A phenylalanine in one of the target's loops offered an aromatic ring around which a binder could close. The target was an archaeal protein containing a ChsH2 rubredoxin-like zinc ribbon domain, and the binder was a nanobody of 116 residues. All structures and binding outcomes described here came from computational prediction, and none was measured.

Target sequence: MNFDTELENGNFIVAECKHCQKIVWPPSDFCNKCFRDVSWRKGAHEGKIIEFSRKNDSYFCLIEIEKSIRLIGKLSRGIPVEGQQVKIEKCGIENKNYNFEISLL

Starting nanobody: QVQLQESGGGLVQAGGSLRLSCVASGRTFGSDLTVWFRQAPGKERKFVAAIEGTELHYAESVKGRFTISRDNAKNTVHLQMNSLKPEDTAVYYCHSNDFSLMRQYWGKGTQVTVSS

Backbone model:
């Protein structure tokens, strides 16, 4: 299973080390601590806002998912607050960059 | 487009040596994590050696026999393999991480065959 291929198809997946059972982030086919294989599963789509900044009419939020994953999501509606719960609505790749759209819960 | 190309594999007698190279194009290795893996027929890929910055890591089965190194001027990571054994027979793959883009890359592999 390939992270980029799945993300392009709108599927957010995460790697877990088969040995130490920790989430491998950034995504990789091997754990960077154990160098053992990973298994892939659907990632949780709910997380919380760690911090945010505004650009034009949108907010870009650093969010934490499953305590270990940090990613930037674009919020097009509403005003974010630190610690607020969010949900990934869409994901993909645009101009070779990972792209996540989020909404407030 | 980022590509990794392994070279240096081949047929060698037990006790011999080979030097593998992994050349990157489309990006610079820098100090990012680069790992050699190997895969014998019908088996899962297994870790061989890794380099990240100045840190070196080796699988127990190759410690003292293999040495990983990086030549940034040539954008190349090497695996020097000494005292080769038949159980080292495998396809050897180079894997590189680009932590700034959160991407990973695999080479196509190079065959190493060690005859007794």
């Amino acid at each position: 299973m390939n992270f980029d291929t799945e993300l392009e198809n709108g599927n957010f997946i995460v790697a877990e080390c088969k040995h130490c059972q920790k989430i491998v982030w950034p995504p990789s086919d091997f754990c960077n601590k154990c160098f053992r294989d990973v298994s892939w599963r659907k990632g949780a789509h709910e997380g919380k806002i760690i911090e945010f900044s505004r650009k034009n009419d949108s907010y870009f939020c650093l969010i934490e998912i499953e305590k270990s994953i940090r990613l930037i999501g674009k919020l097009s509606r509403g005003i974010p607050v630190e610690g607020q719960q969010v949900k990934i609505e869409k994901c993909g790749i645009e101009n070779k960059n990972y792209n996540f759209e989020i909404s407030l819960l | 487009q980022v590509q990794l190309q392994e070279s240096g594999g081949g047929l060698v007698q037990a006790g011999g040596s080979l030097r593998l190279s992994c050349v990157a194009s489309g990006r610079t290795f820098g100090s990012d994590l680069t790992v050699w893996f190997r895969q014998a027929p019908g088996k899962e890929r297994k870790f061989v050696a890794a380099i990240e910055g100045t840190e070196l890591h080796y699988a127990e089965s190759v410690k003292g026999r293999f040495t990983i190194s990086r030549d940034n001027a040539k954008n190349t990571v090497h695996l020097q393999m000494n005292s080769l054994k038949p159980e080292d027979t495998a396809v050897y793959y180079c894997h590189s991480n680009d932590f700034s883009l959160m991407r990973q890359y695999w080479g196509k592999g190079t065959q190493v065959t060690v005859s007794s």

Residues are numbered sequentially along each chain, without an antibody numbering scheme. In the starting model, that phenylalanine, the target's F35, lay among the binder's L33, V35, F47, A50 and H57. The target's F30 met the nanobody framework, while the binder's CDR3 loop ran along target residues W25 to D29 and reached D4, K96 and Y98. Each design was made from the running best and compared with it, beginning with the starting nanobody.

## Design 1: R103L

The binder's R103, in CDR3, formed a salt bridge with the target's D4, hydrogen-bonded to the backbone of K96 and lay against Y98. Mutation to leucine greatly diminished predicted binding, and the substitution was dropped. The complex could no longer be modelled with confidence. Leucine has neither a charge nor a side-chain hydrogen-bond donor, so the loss of those polar links was the likely cause.

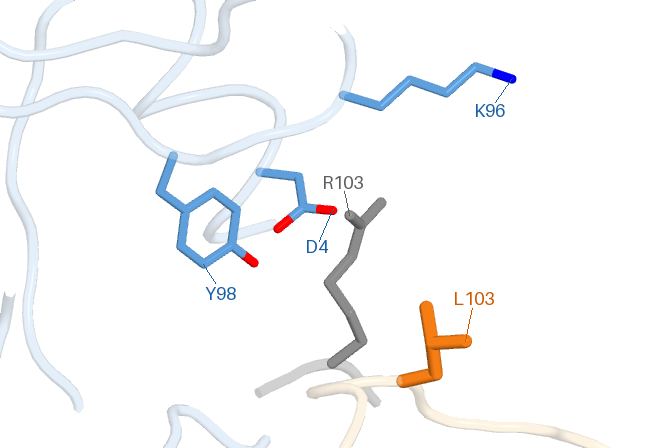
R103L beside the target's D4, K96 and Y98, with the old side chain in gray, the new one in orange and target residues in blue. Here and below, any dashes link polar atoms that lie close in one sampled model; a bond that most other predictions lack is treated as absent in the text.

## Design 2: N97V and L101F

Both positions lay at the fringe of the CDR3 contact, the binder's N97 grazing the target's S28 and its L101 grazing Y98. Predicted affinity after N97V and L101F stood below that of the running best, and neither was kept. No reliable binding arrangement emerged, and this design alone could not show which substitution was responsible.

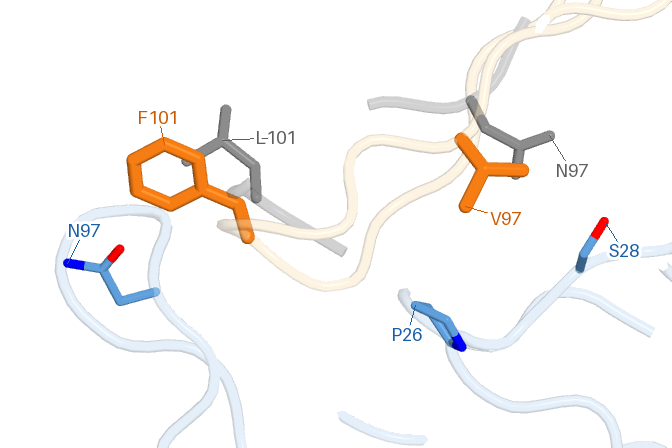
N97V and L101F with the target's P26, S28 and N97.

## Design 3: N97L

The binder's N97, with its faint touch on the target's S28, was replaced by leucine. The N97L variant's affinity was estimated to be higher than that of the running best, and it took over that role. L97 brushed the target's P26, P27 and S28. Proline rings present nonpolar faces, which leucine probably suited better than a polar amide, though such light contacts made the explanation tentative.

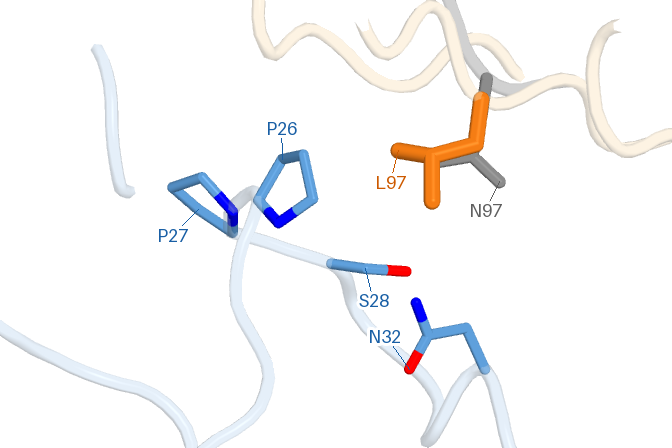
N97L with the target's P26, P27, S28 and N32.

## Design 4: L97S and L101M

The binder's L97 skimmed the target's P26 to S28, and L101 lightly touched Y98. With L97S and L101M, the modelled complex seemed more loosely bound, so both leucines stayed. S97 only grazed the target's F30, and M101 the target's N97. A small polar serine may have given up the cover that leucine provided for the prolines, but the methionine could also have contributed.

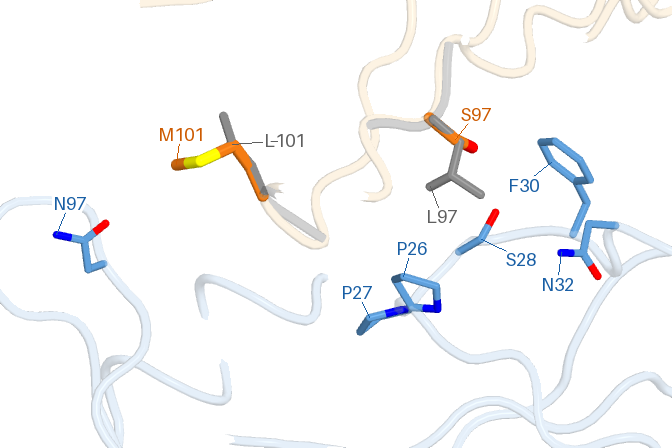
L97S and L101M with the target's P26, P27, S28, F30, N32 and N97.

## Design 5: Q104E

The binder's Q104, in CDR3, rested against the target's S28 and D29 and hydrogen-bonded to both the backbone and side chain of D29. Under Q104E, predicted affinity moved downward, and glutamine was retained. The variant's placement was uncertain. Glutamate has nearly the same shape, but it trades the amide's hydrogen-bond donor for a negative charge, probably a poor neighbour for an aspartate.

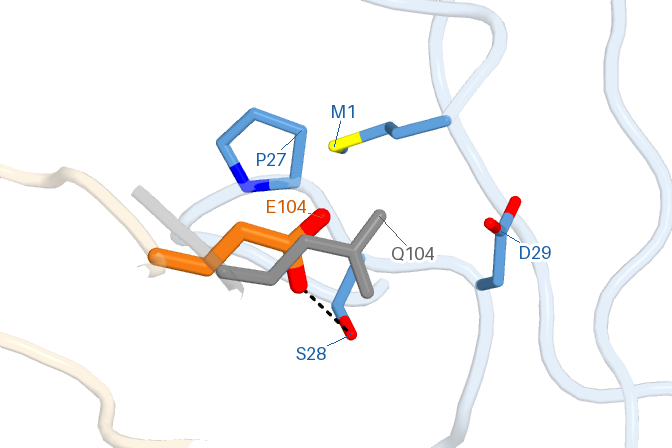
Q104E with the target's M1, P27, S28 and D29.

## Design 6: L101F

The binder's L101, in marginal contact with the target's Y98, was now changed alone. Mutant L101F roughly preserved predicted binding and was not adopted. F101 found no lasting partner, and the binder's M102 lost its packing against Y98. Position 101 appeared to contribute little. That cast suspicion on N97V in design 2, perhaps because valine is shorter than leucine and branches close to the backbone.

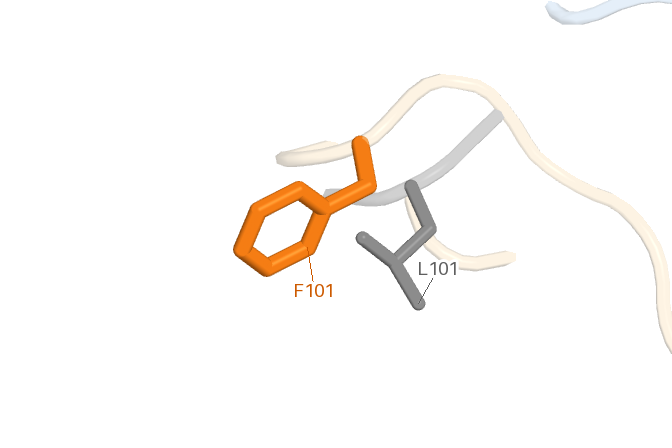
L101F, with no target residue close enough to be drawn.

## Design 7: M102L

The binder's M102, in CDR3, nestled against the target's W25, P26 and Y98 and made a backbone hydrogen bond to Y98. Predicted affinity after M102L stood above that of the running best, and the substitution was carried forward. Leucine kept the same contacts, while the binder's L97 settled more firmly against P26. The contacts did not fully explain the gain, but a less flexible hydrophobic side chain may have steadied the loop.

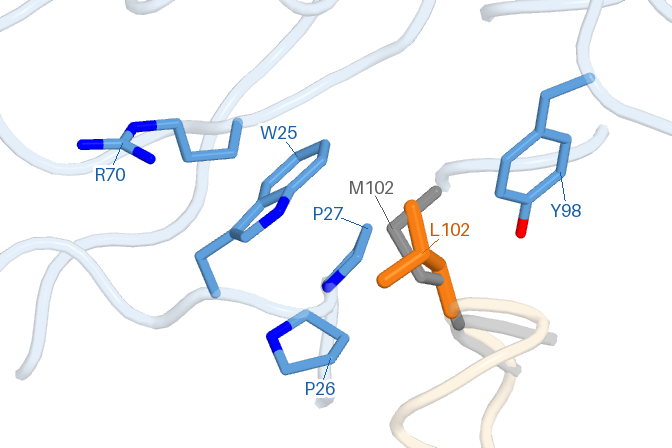
M102L with the target's W25, P26, P27, R70 and Y98.

## Design 8: A50W

The binder's A50, in CDR2, was the smallest of the residues surrounding the target's F35. The A50W variant's affinity was estimated to be far lower than that of the running best, and alanine remained. No dependable pose was found. Tryptophan probably filled the space that the target's ring needed, since a small residue can serve recognition simply by leaving room.

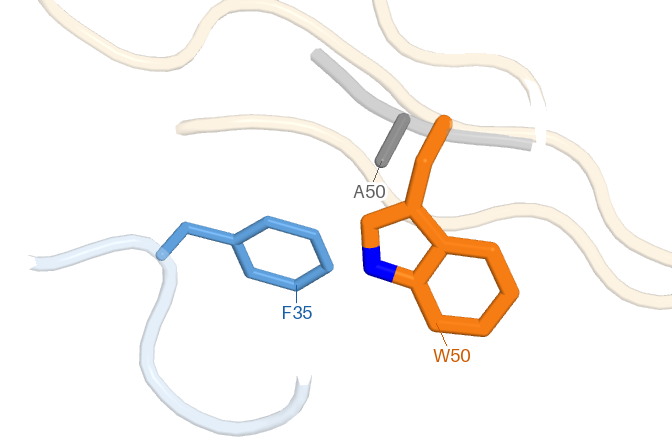
A50W with the target's F35.

## Design 9: V35Y and H57L

The binder's V35 in CDR1 and H57 in CDR2 both lay against the target's F35. With V35Y and H57L, the modelled complex seemed much more loosely bound, and the pair was discarded. The binder could not be positioned with any certainty. Tyrosine may have crowded the pocket, or leucine may have been a poor replacement for the histidine ring; the two effects could not be separated.

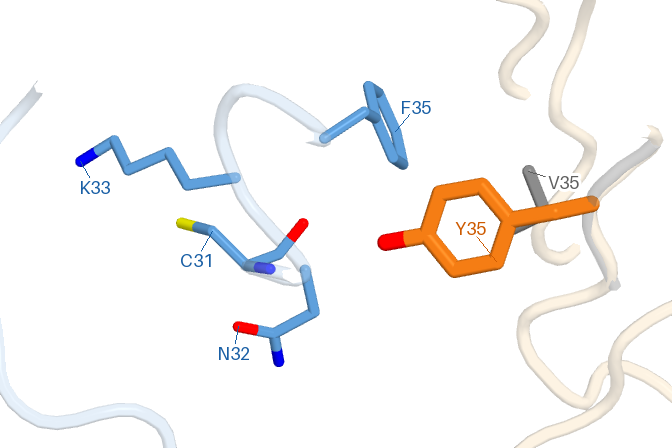
V35Y, with the variant laid onto the earlier design's pose, near the target's C31, N32, K33 and F35.

## Design 10: D98S and F99Y

In CDR3, the binder's D98 just reached the target's P26, and F99 sat against the same proline. Under D98S and F99Y, predicted affinity moved upward, and both entered the running best. S98 remained peripheral. Y99 kept the proline contact and added a hydrogen bond to the target's N32, against which the binder's L97 now also rested. The new hydroxyl was a plausible source of the gain, but so was removing a negative charge from a loop facing a partly acidic site.

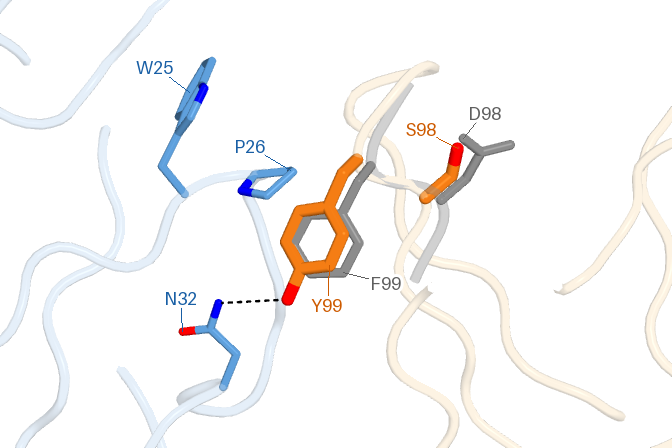
F99Y and D98S with the target's W25, P26 and N32.

## Design 11: L33F and L102R

The binder's L33, in CDR1, touched the target's N32 and F35, while L102 lay against W25, P26 and Y98. The double mutant L33F and L102R showed sharply diminished predicted binding and was set aside. F33 kept both partners, but the binder's V35 lost contact with the target's F35. R102 retained only P26, giving up the aromatic contacts and the backbone hydrogen bond. Either disturbance could have accounted for the loss.

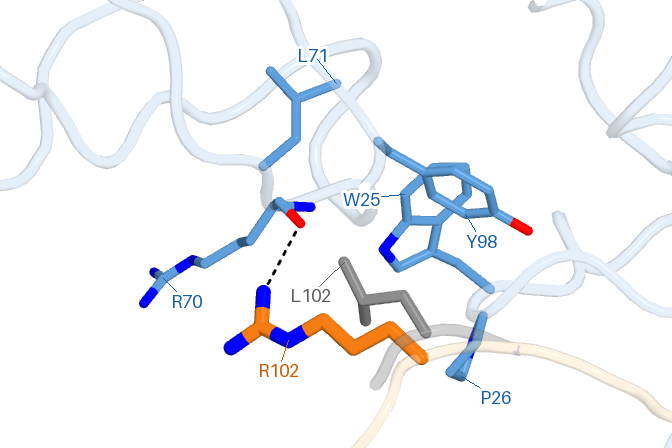
L102R with the target's W25, P26, R70, L71 and Y98.

## Design 12: Y99E

The binder's Y99 covered the target's P26 and hydrogen-bonded to N32. Predicted affinity after Y99E stood below that of the running best, so tyrosine stayed. Glutamate still contacted P26, but the hydrogen bond vanished, as did the contact between the binder's L97 and N32. A regained contact between the binder's R45 and the target's F30 did not compensate. The position seemed to favor a neutral ring with a polar tip over a flexible acid.

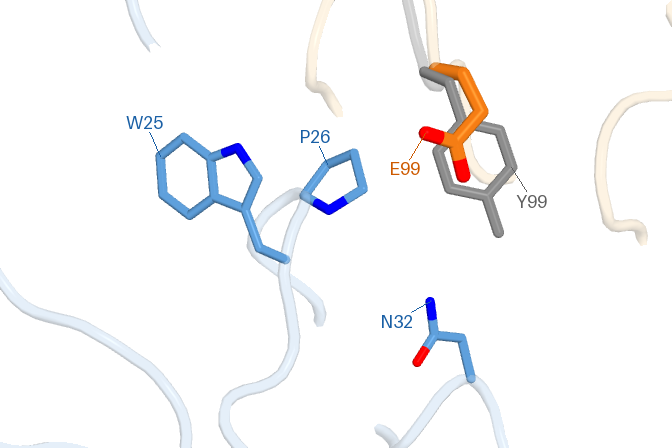
Y99E with the target's W25, P26 and N32.

## Design 13: Q104H

The binder's Q104, lying against the target's S28 and hydrogen-bonded to D29, was exchanged for histidine. The Q104H variant's affinity was estimated to be far lower than that of the running best, and it was not kept.

H104 bonded to the backbone of the target's P27 instead. The binder's W106 lost its hold on D29 and F30, and L97 left N32, while the binder's V35 and H95 came against F30. The interface had apparently shifted. Together with Q104E, this suggested that D29 called for both the reach and the donor of a glutamine.

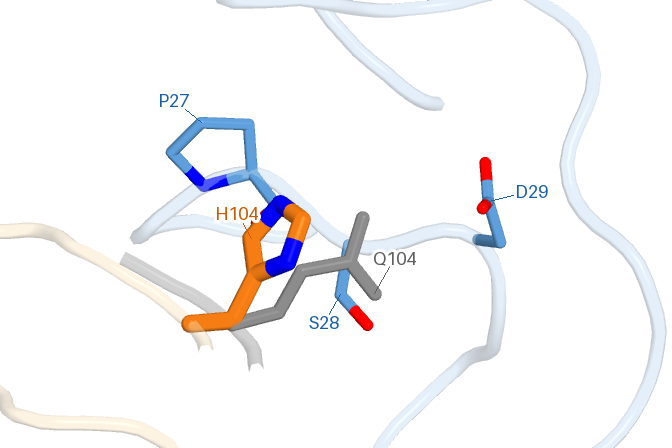
Q104H with the target's P27, S28 and D29.

## Design 14: R103N

The binder's R103, which linked the target's D4, K96 and Y98, was replaced by asparagine. With R103N, the modelled complex seemed more loosely bound, and arginine was retained. N103 hydrogen-bonded to D4 and Y98 but lacked the salt bridge and the bond to K96. Elsewhere, the binder's L97 loosened from P26, and Y99 lost its bond to N32. Polar contacts may explain why the drop was milder than with leucine, but they evidently could not replace arginine's length and charge.

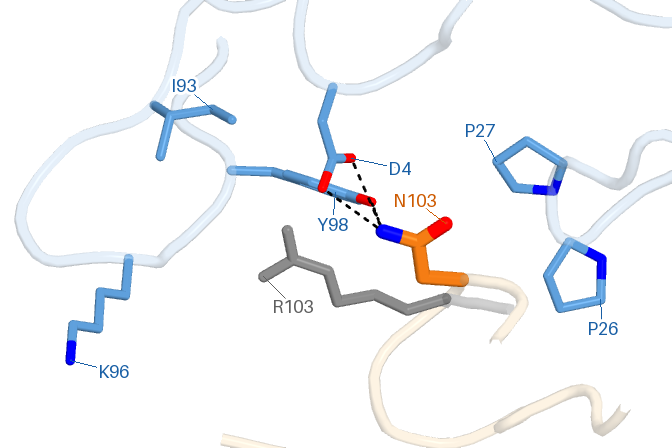
R103N with the target's D4, P26, P27, I93, K96 and Y98.

## Design 15: G30S and E55T

Neither the binder's G30 in CDR1 nor its E55 in CDR2 made a persistent contact with the target. Under G30S and E55T, predicted affinity scarcely moved, and the running best was unchanged. The new residues also stayed clear of the target, although the binder's L97 gained contact with S28. Their place outside the interface probably explained the indifference.

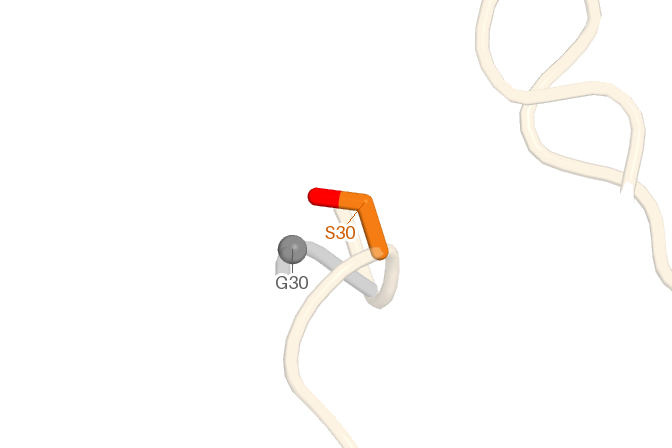
G30S, with no target residue near enough to be drawn.

## Design 16: L97P

The binder's L97 lay against the target's P26 and N32. Mutation to proline severely diminished predicted binding, and leucine stayed. The variant had no well-defined position on the target. Proline is nonpolar, but it lacks leucine's reach, restricts the backbone and removes an amide hydrogen, so it may have distorted CDR3 as well as forfeiting contacts.

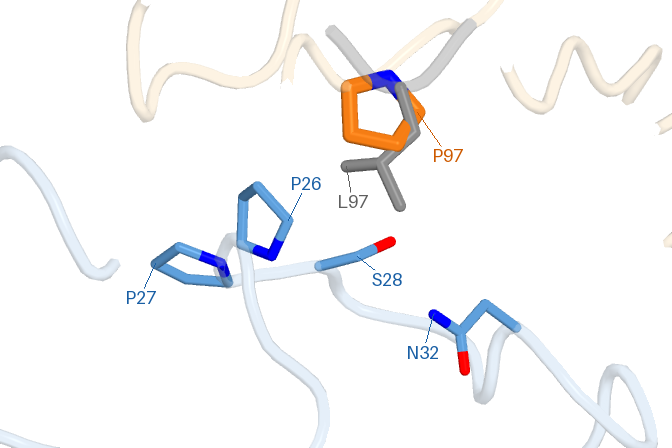
L97P with the target's P26, P27, S28 and N32.

## Design 17: L102R

The binder's L102, set against the target's W25, P26 and Y98, was changed to arginine with L33 left intact. Predicted affinity after L102R stood below that of the running best, and the substitution was dropped.

R102 kept P26 and hydrogen-bonded to the backbone of the target's R70, and the binder's R45 again met F30, but the contacts with W25 and Y98 were lost. A charged side chain appeared ill suited to this nonpolar patch. The larger fall in design 11 suggested that L33F had added a cost of its own.

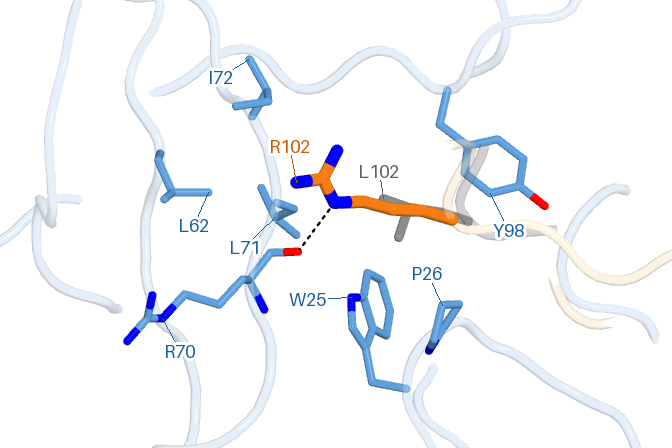
L102R with the target's W25, P26, L62, R70, L71, I72 and Y98.

## What the target favored

The best design overall was design 10, carrying N97L, D98S, F99Y and M102L, all in CDR3. It was predicted to bind far better than the starting nanobody, and its interface was modelled with moderate confidence.

Final nanobody: QVQLQESGGGLVQAGGSLRLSCVASGRTFGSDLTVWFRQAPGKERKFVAAIEGTELHYAESVKGRFTISRDNAKNTVHLQMNSLKPEDTAVYYCHSLSYSLLRQYWGKGTQVTVSS

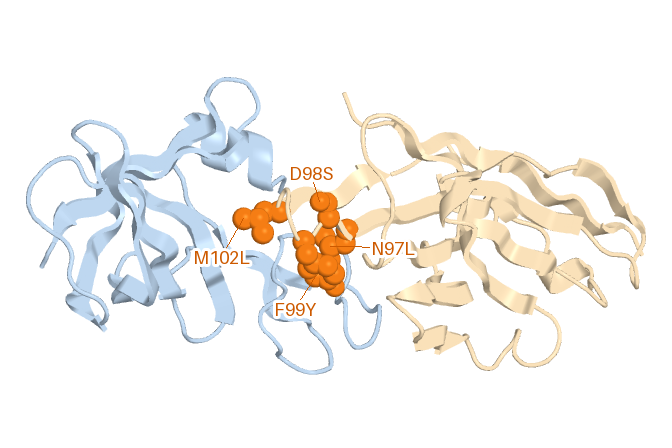
The whole final complex, with the target in pale blue, the binder in pale orange and the side chains that differ from the start as orange spheres.

Around the target's W25, P26 and Y98, the predictions favored leucines at binder positions 97 and 102. They also favored tyrosine at 99, spanning the target's P26 and N32, although its benefit over phenylalanine was never separated from D98S. The polar anchors were best left as they began: arginine at 103 for the target's D4 and K96, and glutamine at 104 for D29.

The target's F35 was best accommodated by the original pocket of binder residues L33, V35, F47, A50 and H57. The binder's F37 and W106 held the target's F30, though neither was varied. Binder positions 30, 55 and 101 appeared tolerant of the few changes tried.

The predictions argued against added bulk around the target's F35, acids at binder positions 99 and 104, histidine at 104, arginine at 102, shorter neutral residues at 103, and proline at 97.